Interviewer: The target is a YecR family lipoprotein from Enterobacter hormaechei: MKKFLMISVTLTVLSGCATPPPLGTIQASKADGVVTVGYLLDGSQPSYFKGDFKEAEAKATKICKSWGYKSASSIDGDLVRTDCRDASMFAGCLIGQQSRIYQCEN

The starting design is a minibinder of 73 residues: PEQFNFSREQMERMRREFEAFFEAAVAADPGLAGEAAEFLAGLDPDNPEGFNERMQFMQEHPEEFQEMLERLQ

Folding the sequences together gives this model.
Amino acid sequence: MKKFLMISVTLTVLSGCATPPPLGTIQASKADGVVTVGYLLDGSQPSYFKGDFKEAEAKATKICKSWGYKSASSIDGDLVRTDCRDASMFAGCLIGQQSRIYQCEN
Amino acid sequence: PEQFNFSREQMERMRREFEAFFEAAVAADPGLAGEAAEFLAGLDPDNPEGFNERMQFMQEHPEEFQEMLERLQ
């Protein structure tokens, strides 16, 4: 796959480009003690979007603490899941979510 | 580590789209035939690891795909 040349053509991006939705809480279940953190994919993202998850644990921890737990830990380590409702060759996943799942801990 | 969850229908459609794309790319540059065939071989709904690897490649190298699109236009 290396021969699909990485050409150093700089794409000039003019001001006014839409900004994708930021990292947020996709789903939260107090009853299960589970928080899913990630990005809603709504078609505004670049093709084959790879989100930044550096703040995901902190965001999950804040929610777990609001429920009375002490912390949050990821269920599958650093695994990021892309669950897709609409896909294309151009976008990868156009509509869906890209997320990491956290379990609240005592 | 990434896990892509597409339906079988989505995977089959994406495979058909990539097949048409690489047919045009190879016609324009026959030197791509080997890599195109290797990429397409992994876009198999019955081989989720191969499909996942191709999606991760696209995620890590988005400029390569965009460049090929521009060259084919």

Where do the two meet?

Designer: The binder's opening strand pairs with a target strand through backbone hydrogen bonds to Val80, Thr82 and Cys84. Its first helix covers the target from Arg85 to Met89, its third reaches the loops bearing Tyr48, Lys50 and Phe90, and its second meets the target's N-terminus. The structures are computed, not measured, and each effect reflects how a model rates the predicted interface.

Interviewer: The first round changes the binder with Ala36Leu and Glu38Gln. What happens?

Designer: Little change is expected, so the starting design stays. These second-helix residues only graze the target's Phe4 and Met1, and neither replacement holds a steady contact. The pose shifts, trading some packing elsewhere.

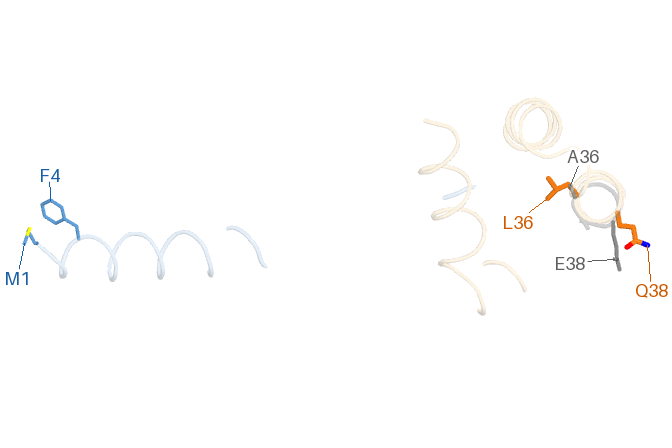
Ala36Leu and Glu38Gln near the target's Met1 and Phe4, with old side chains gray, new ones orange and target residues blue. The close-ups each come from a single predicted structure, whose polar contacts are dashed; only those that persist from model to model count as bonds in the text.

Interviewer: What about Gln3Asp, in the binder's strand?

Designer: That is expected to hurt, and we drop it. Aspartate keeps the backbone hydrogen bonds to the target's Val80 and Thr82 and adds packing against Leu79, so the contacts don't explain the loss. Its weak preference for strands may contribute.

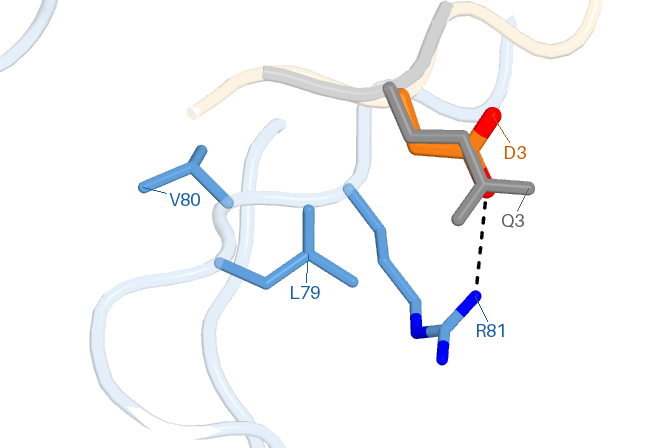
Gln3Asp beside the target's Leu79, Val80 and Arg81.

Interviewer: And Phe21Gln, Arg54His and Phe65Gly together?

Designer: They are expected to hurt badly, and are discarded. Originally both phenylalanines lie against the target's Met89, Phe65 also meets Phe90, and Arg54 touches Met1. The variant has no reliable placement. Removing two rings from a hydrophobic patch is a plausible cause, but the mutations can't be separated.

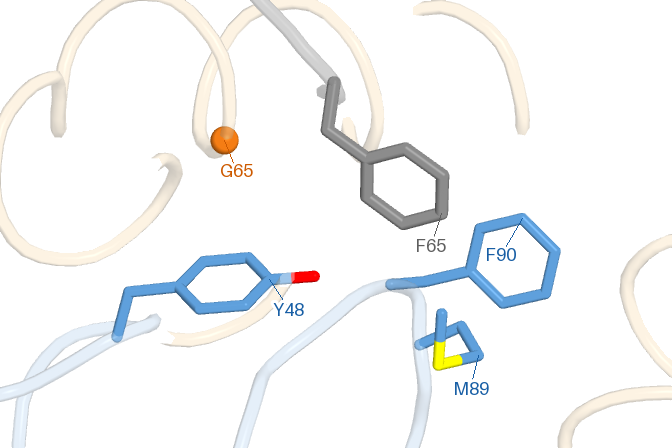
Phe65Gly with the target's Tyr48, Met89 and Phe90.

Interviewer: How do Glu2Met and Phe57Val fare?

Designer: They should make little difference, and neither is kept. Methionine retains glutamate's packing on the target's Val80 and reaches Gln98, while the binder's Phe6 loses touch with Gly92 and Cys93. Position 57, in the third helix, has no lasting contact either way.

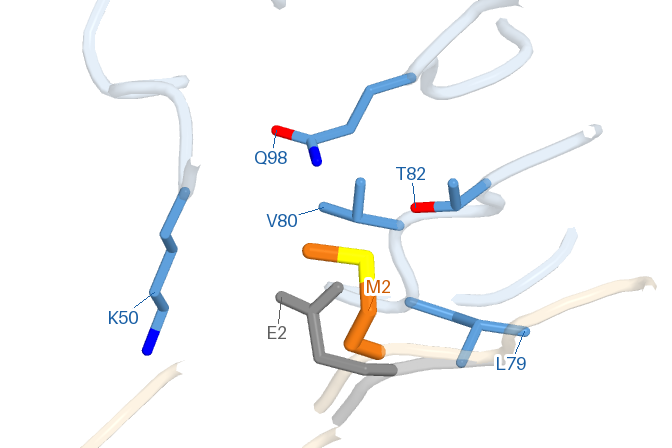
Glu2Met among the target's Lys50, Leu79, Val80, Thr82 and Gln98.

Interviewer: Suppose we combine Glu17Leu, Glu35Asp and Arg54Asp.

Designer: Expect that to hurt a great deal; we keep the starting design. There, Glu17 hydrogen-bonds to the backbone of the target's Met89, Glu35 does likewise at Lys3 and Phe4, and Arg54 rests on Met1. The model can't place the variant with confidence. Leucine's side chain cannot hydrogen-bond and position 54 reverses its charge, so either could matter.

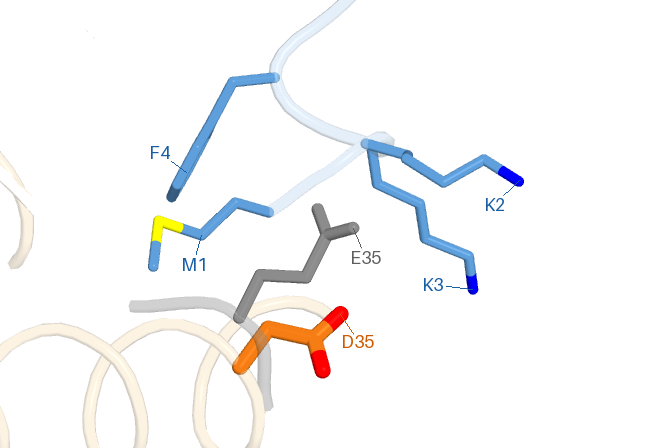
Glu35Asp, laid onto the earlier pose, by the target's Met1 through Phe4.

Interviewer: What does Gln10Leu do in the first helix?

Designer: It is expected to help, and this becomes the best design so far. Glutamine hydrogen-bonds to the target's backbone at Cys84 and Arg85 and touches Ala87. Leucine gives up those bonds and packs against Cys84, Arg85 and Asp86. I infer that a nonpolar cover suits this stretch, since polar groups pay for shedding water and their hydrogen bonds may not repay that cost.

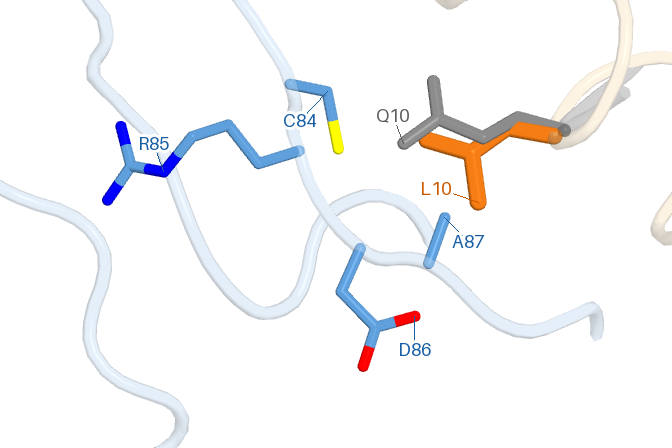
Gln10Leu against the target's Cys84, Arg85, Asp86 and Ala87.

Interviewer: With Leu10 in place, what about Glu35Asp alone?

Designer: It is expected neither to help nor to hurt, so Glu35 stays. In this design the glutamate has no stable target contact, and the shorter aspartate merely brushes the target's Lys3 and Phe4.

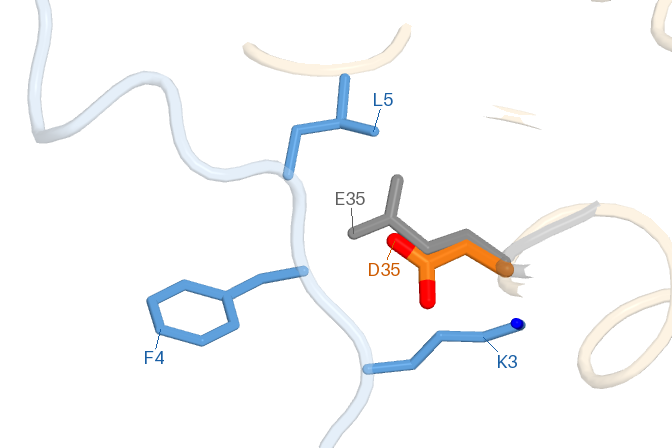
Glu35Asp near the target's Lys3, Phe4 and Leu5, with the old binder laid onto the new pose.

Interviewer: Next come Pro1Thr and Met58Ile.

Designer: The pair is expected to hurt and isn't carried forward. At the binder's tip, threonine keeps proline's contact with the target's Leu79 and backbone bond to Val80, but loses Asp78. Isoleucine meets Tyr48 as methionine does, while the binder's Phe65 moves from Phe90 to Tyr48. Losing proline's rigidity or putting a beta-branched residue in a helix could be responsible.

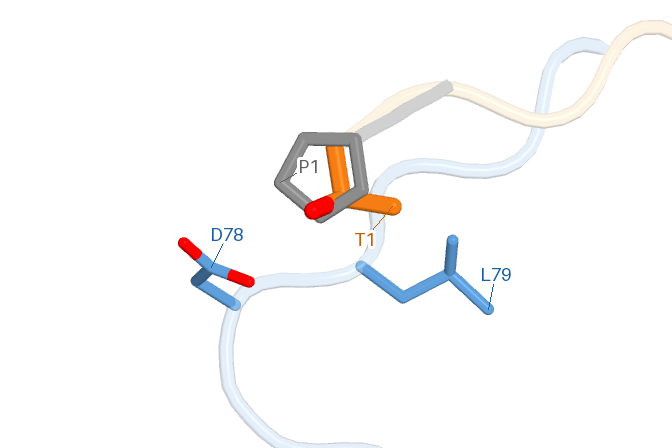
Pro1Thr by the target's Asp78 and Leu79, with the old binder laid onto the new pose.

Interviewer: What follows from Glu2Ala, Phe4Glu and Arg13Gln?

Designer: This set is expected to hurt severely, so we leave it. Beforehand, the binder's Glu2 and Phe4 lie on the target's Val80 and Thr82, and Arg13 forms a salt bridge with Asp86 and a hydrogen bond to Ala87's backbone. Afterward no dependable pose emerges. Smaller side chains on the strand and a lost charge pair could all contribute.

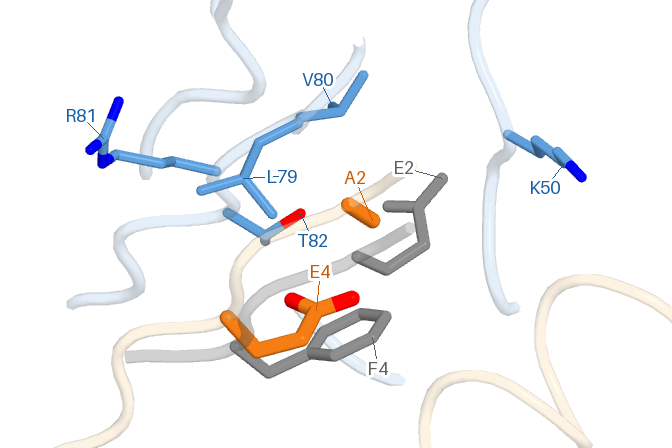
Glu2Ala and Phe4Glu, laid onto the earlier pose, along the target's Leu79 through Thr82.

Interviewer: And Glu2Gln, Phe4Tyr and Pro62His?

Designer: Together they are expected to help, and all three enter the best design so far. Gln2 and Tyr4 preserve the packing on the target's Val80 and Thr82. In the third helix, where proline has no steady contact, histidine reaches Ser47 and Tyr48. The binder also gains contacts near the target's N-terminus, though its Phe65 leaves Met89 and Phe90. A histidine ring against Tyr48 is a tempting explanation, but nothing isolates it.

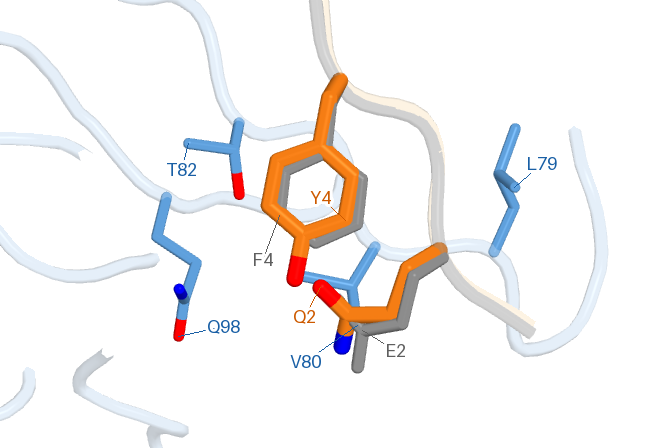
Glu2Gln and Phe4Tyr by the target's Leu79, Val80, Thr82 and Gln98, with the old binder laid onto the new pose.

Interviewer: How about Gln59His and Glu64His, both in the third helix?

Designer: They are expected to hurt greatly, and we pass on them. Gln59 lies against the target's Tyr48 and Lys50 and hydrogen-bonds to the backbone of Phe49. Histidine keeps the packing but loses that bond, perhaps because a ring can't adopt the flexible amide's geometry. Position 64 also loses its contact with the target's Ser8, so the cause may be shared.

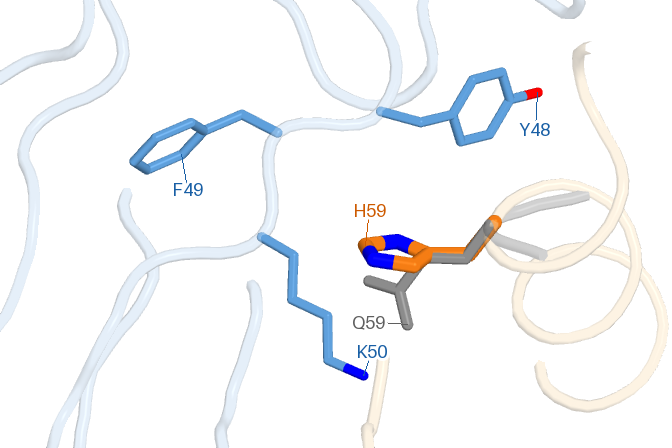
Gln59His beside the target's Tyr48, Phe49 and Lys50, with the old binder laid onto the new pose.

Interviewer: Does Glu35Asp behave differently in the current design?

Designer: Again no real change is expected, and glutamate remains. Here it hydrogen-bonds to the target's backbone at Met1, Lys2 and Lys3. Aspartate loses the Lys2 bond but keeps the others, along with packing on Met1, Lys3 and Phe4. The length of this acid seems unimportant.

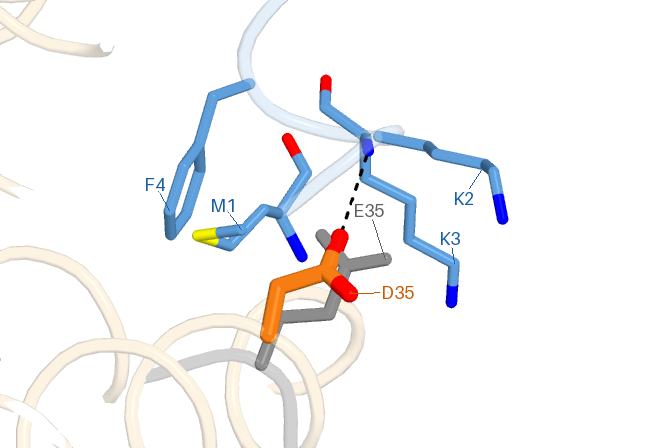
Glu35Asp with the target's Met1, Lys2, Lys3 and Phe4.

Interviewer: Take Asn5Gln with Met55Glu.

Designer: We expect those to hurt, so both are dropped. On the binder's strand, Asn5 hydrogen-bonds to the target's Asp83. Glutamine still touches Asp83 and keeps the backbone pairing with Thr82 and Cys84, but that hydrogen bond goes, possibly because the side chain is one carbon too long. Position 55 only skims Tyr48 either way, though its new charge could also count.

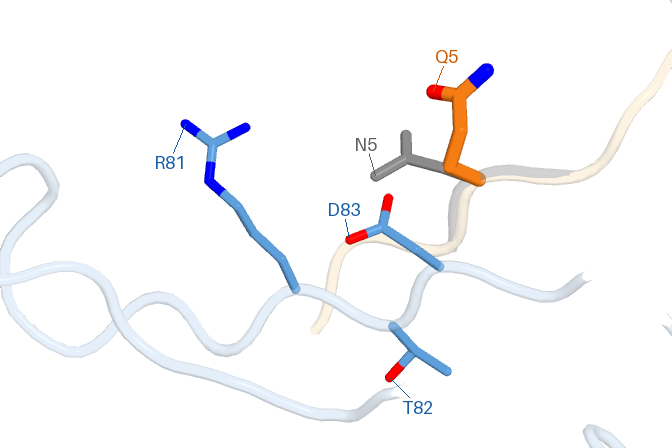
Asn5Gln opposite the target's Arg81, Thr82 and Asp83.

Interviewer: What of Gln3Ile, Glu35Tyr and His62Tyr?

Designer: The combination is expected to hurt, and none is retained. Ile3 keeps the strand pairing and adds packing on the target's Leu79 and Arg81. Tyr62 keeps Ser47 and Tyr48 and gains a hydrogen bond to Phe90's backbone. Tyr35, however, loses glutamate's hold on the target's N-terminus, and other contacts there go too. That might outweigh the gains, although an earlier improvement came without a steady Glu35 contact.

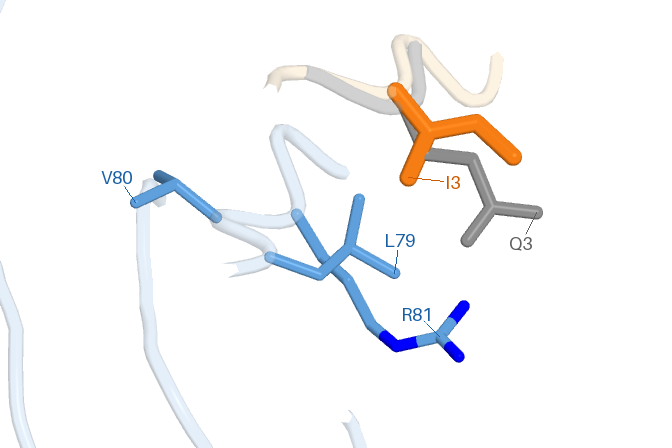
Gln3Ile next to the target's Leu79, Val80 and Arg81.

Interviewer: And Leu10Phe with Leu69Arg?

Designer: That round is expected to hurt, so the best design so far is unchanged. Leu10 packs on the target's Cys84 and Asp86, whereas phenylalanine meets Arg85 and Asp86 and leaves Cys84. The flat, bulky ring may fit less snugly. Near the binder's C-terminus, arginine rests on the target's Phe90 as leucine does. This pair alone can't assign the cost.

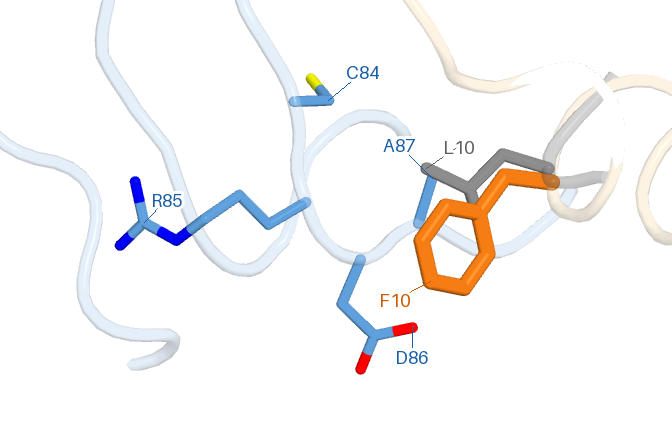
Leu10Phe over the target's Cys84, Arg85, Asp86 and Ala87.

Interviewer: What does Gln59Phe do by itself?

Designer: It is expected to hurt a lot, and Gln59 stays. Phenylalanine keeps the target's Tyr48 and reaches Gly92, but loses Lys50 and the hydrogen bond to Phe49's backbone. Both rings tried here lose that bond, and this time no second mutation is involved. That suggests the loop prefers a slender, polar side chain.

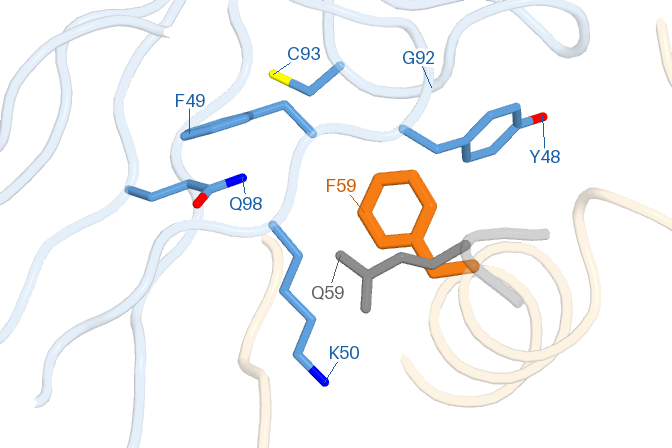
Gln59Phe among the target's Tyr48, Phe49, Lys50 and Gly92.

Interviewer: How about Gln2Thr with Leu69Arg?

Designer: These are expected to help, and both join the best design so far. Glutamine only packs on the target's Val80; threonine does that and also hydrogen-bonds to Val80's backbone and to Thr82. Its branched shape suits a strand, too. Arg69 keeps the Phe90 contact, and an arginine can lie favorably against an aromatic ring. Since Leu69Arg also appears in a losing pair, threonine is the likelier contributor, but neither is tested alone.

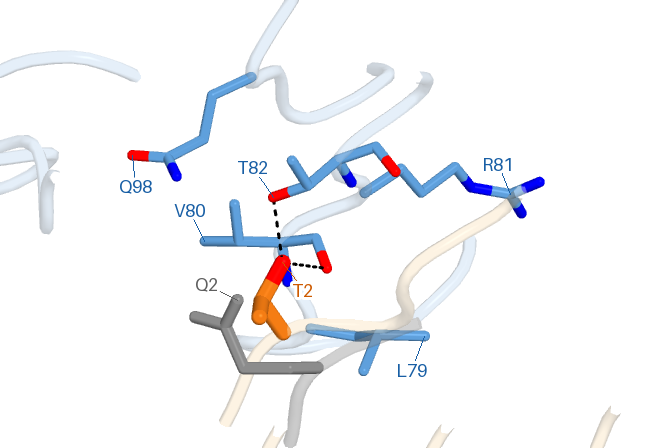
Gln2Thr alongside the target's Leu79, Val80, Arg81, Thr82 and Gln98.

Interviewer: What about Glu63Lys and Glu67Lys?

Designer: The expected effect is negligible, and we keep the glutamates. Neither of these third-helix residues has a steady target contact. Lys63 gains none and Lys67 just brushes the target's Val9, which may be why reversing both charges matters so little.

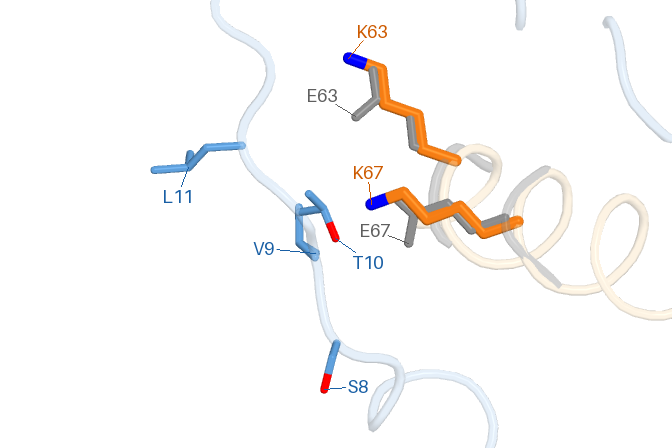
Glu63Lys and Glu67Lys with the target's Ser8, Val9, Thr10 and Leu11.

Interviewer: Which design comes out best overall?

Designer: The one carrying Glu2Thr, Phe4Tyr, Gln10Leu, Pro62His and Leu69Arg relative to the start. It is predicted to be far better than the starting design, with a confidently modelled interface. Its sequence is: PTQYNFSRELMERMRREFEAFFEAAVAADPGLAGEAAEFLAGLDPDNPEGFNERMQFMQEHHEEFQEMRERLQ

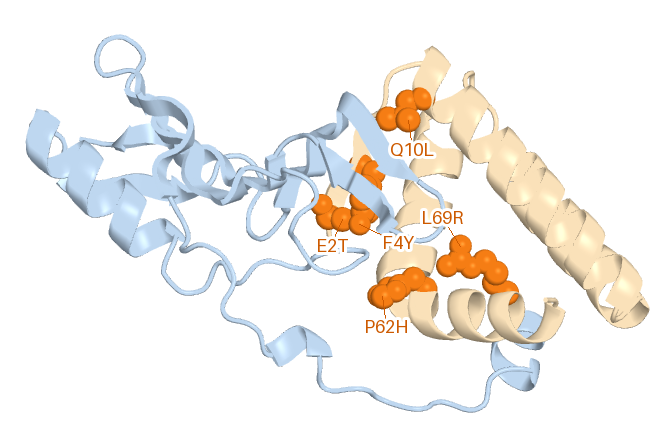
The final complex, with the target pale blue, the binder pale orange and side chains that differ from the start as orange spheres.

Interviewer: So what does this target want from a binder?

Designer: The predictions favor a strand paired with the target's Val80, Thr82 and Cys84. Along it, the best design has a small hydroxyl side chain at position 2, an aromatic ring at 4 and a short amide at 5 for the target's Asp83.

In the first helix they favor leucine at 10, the only gain traced to a single mutation. Around it, Arg13 pairs with the target's Asp86, while Glu17, Phe18 and Phe21 cover Met89. In the third helix they favor glutamine at 59 against the target's Tyr48 and Lys50, supported by Glu60's salt bridge to Lys50, His62 on Ser47 and Tyr48, and Arg69 on Phe90.

They argue against aspartate at 3 and a ring at 59. Less certainly, because the mutations come in groups, they discourage a bulkier residue at 10, a longer one at 5, and stripping away the aromatic packing or Arg13's charge. Changes at the fringe, such as positions 36, 38, 63 and 67, are expected to do little.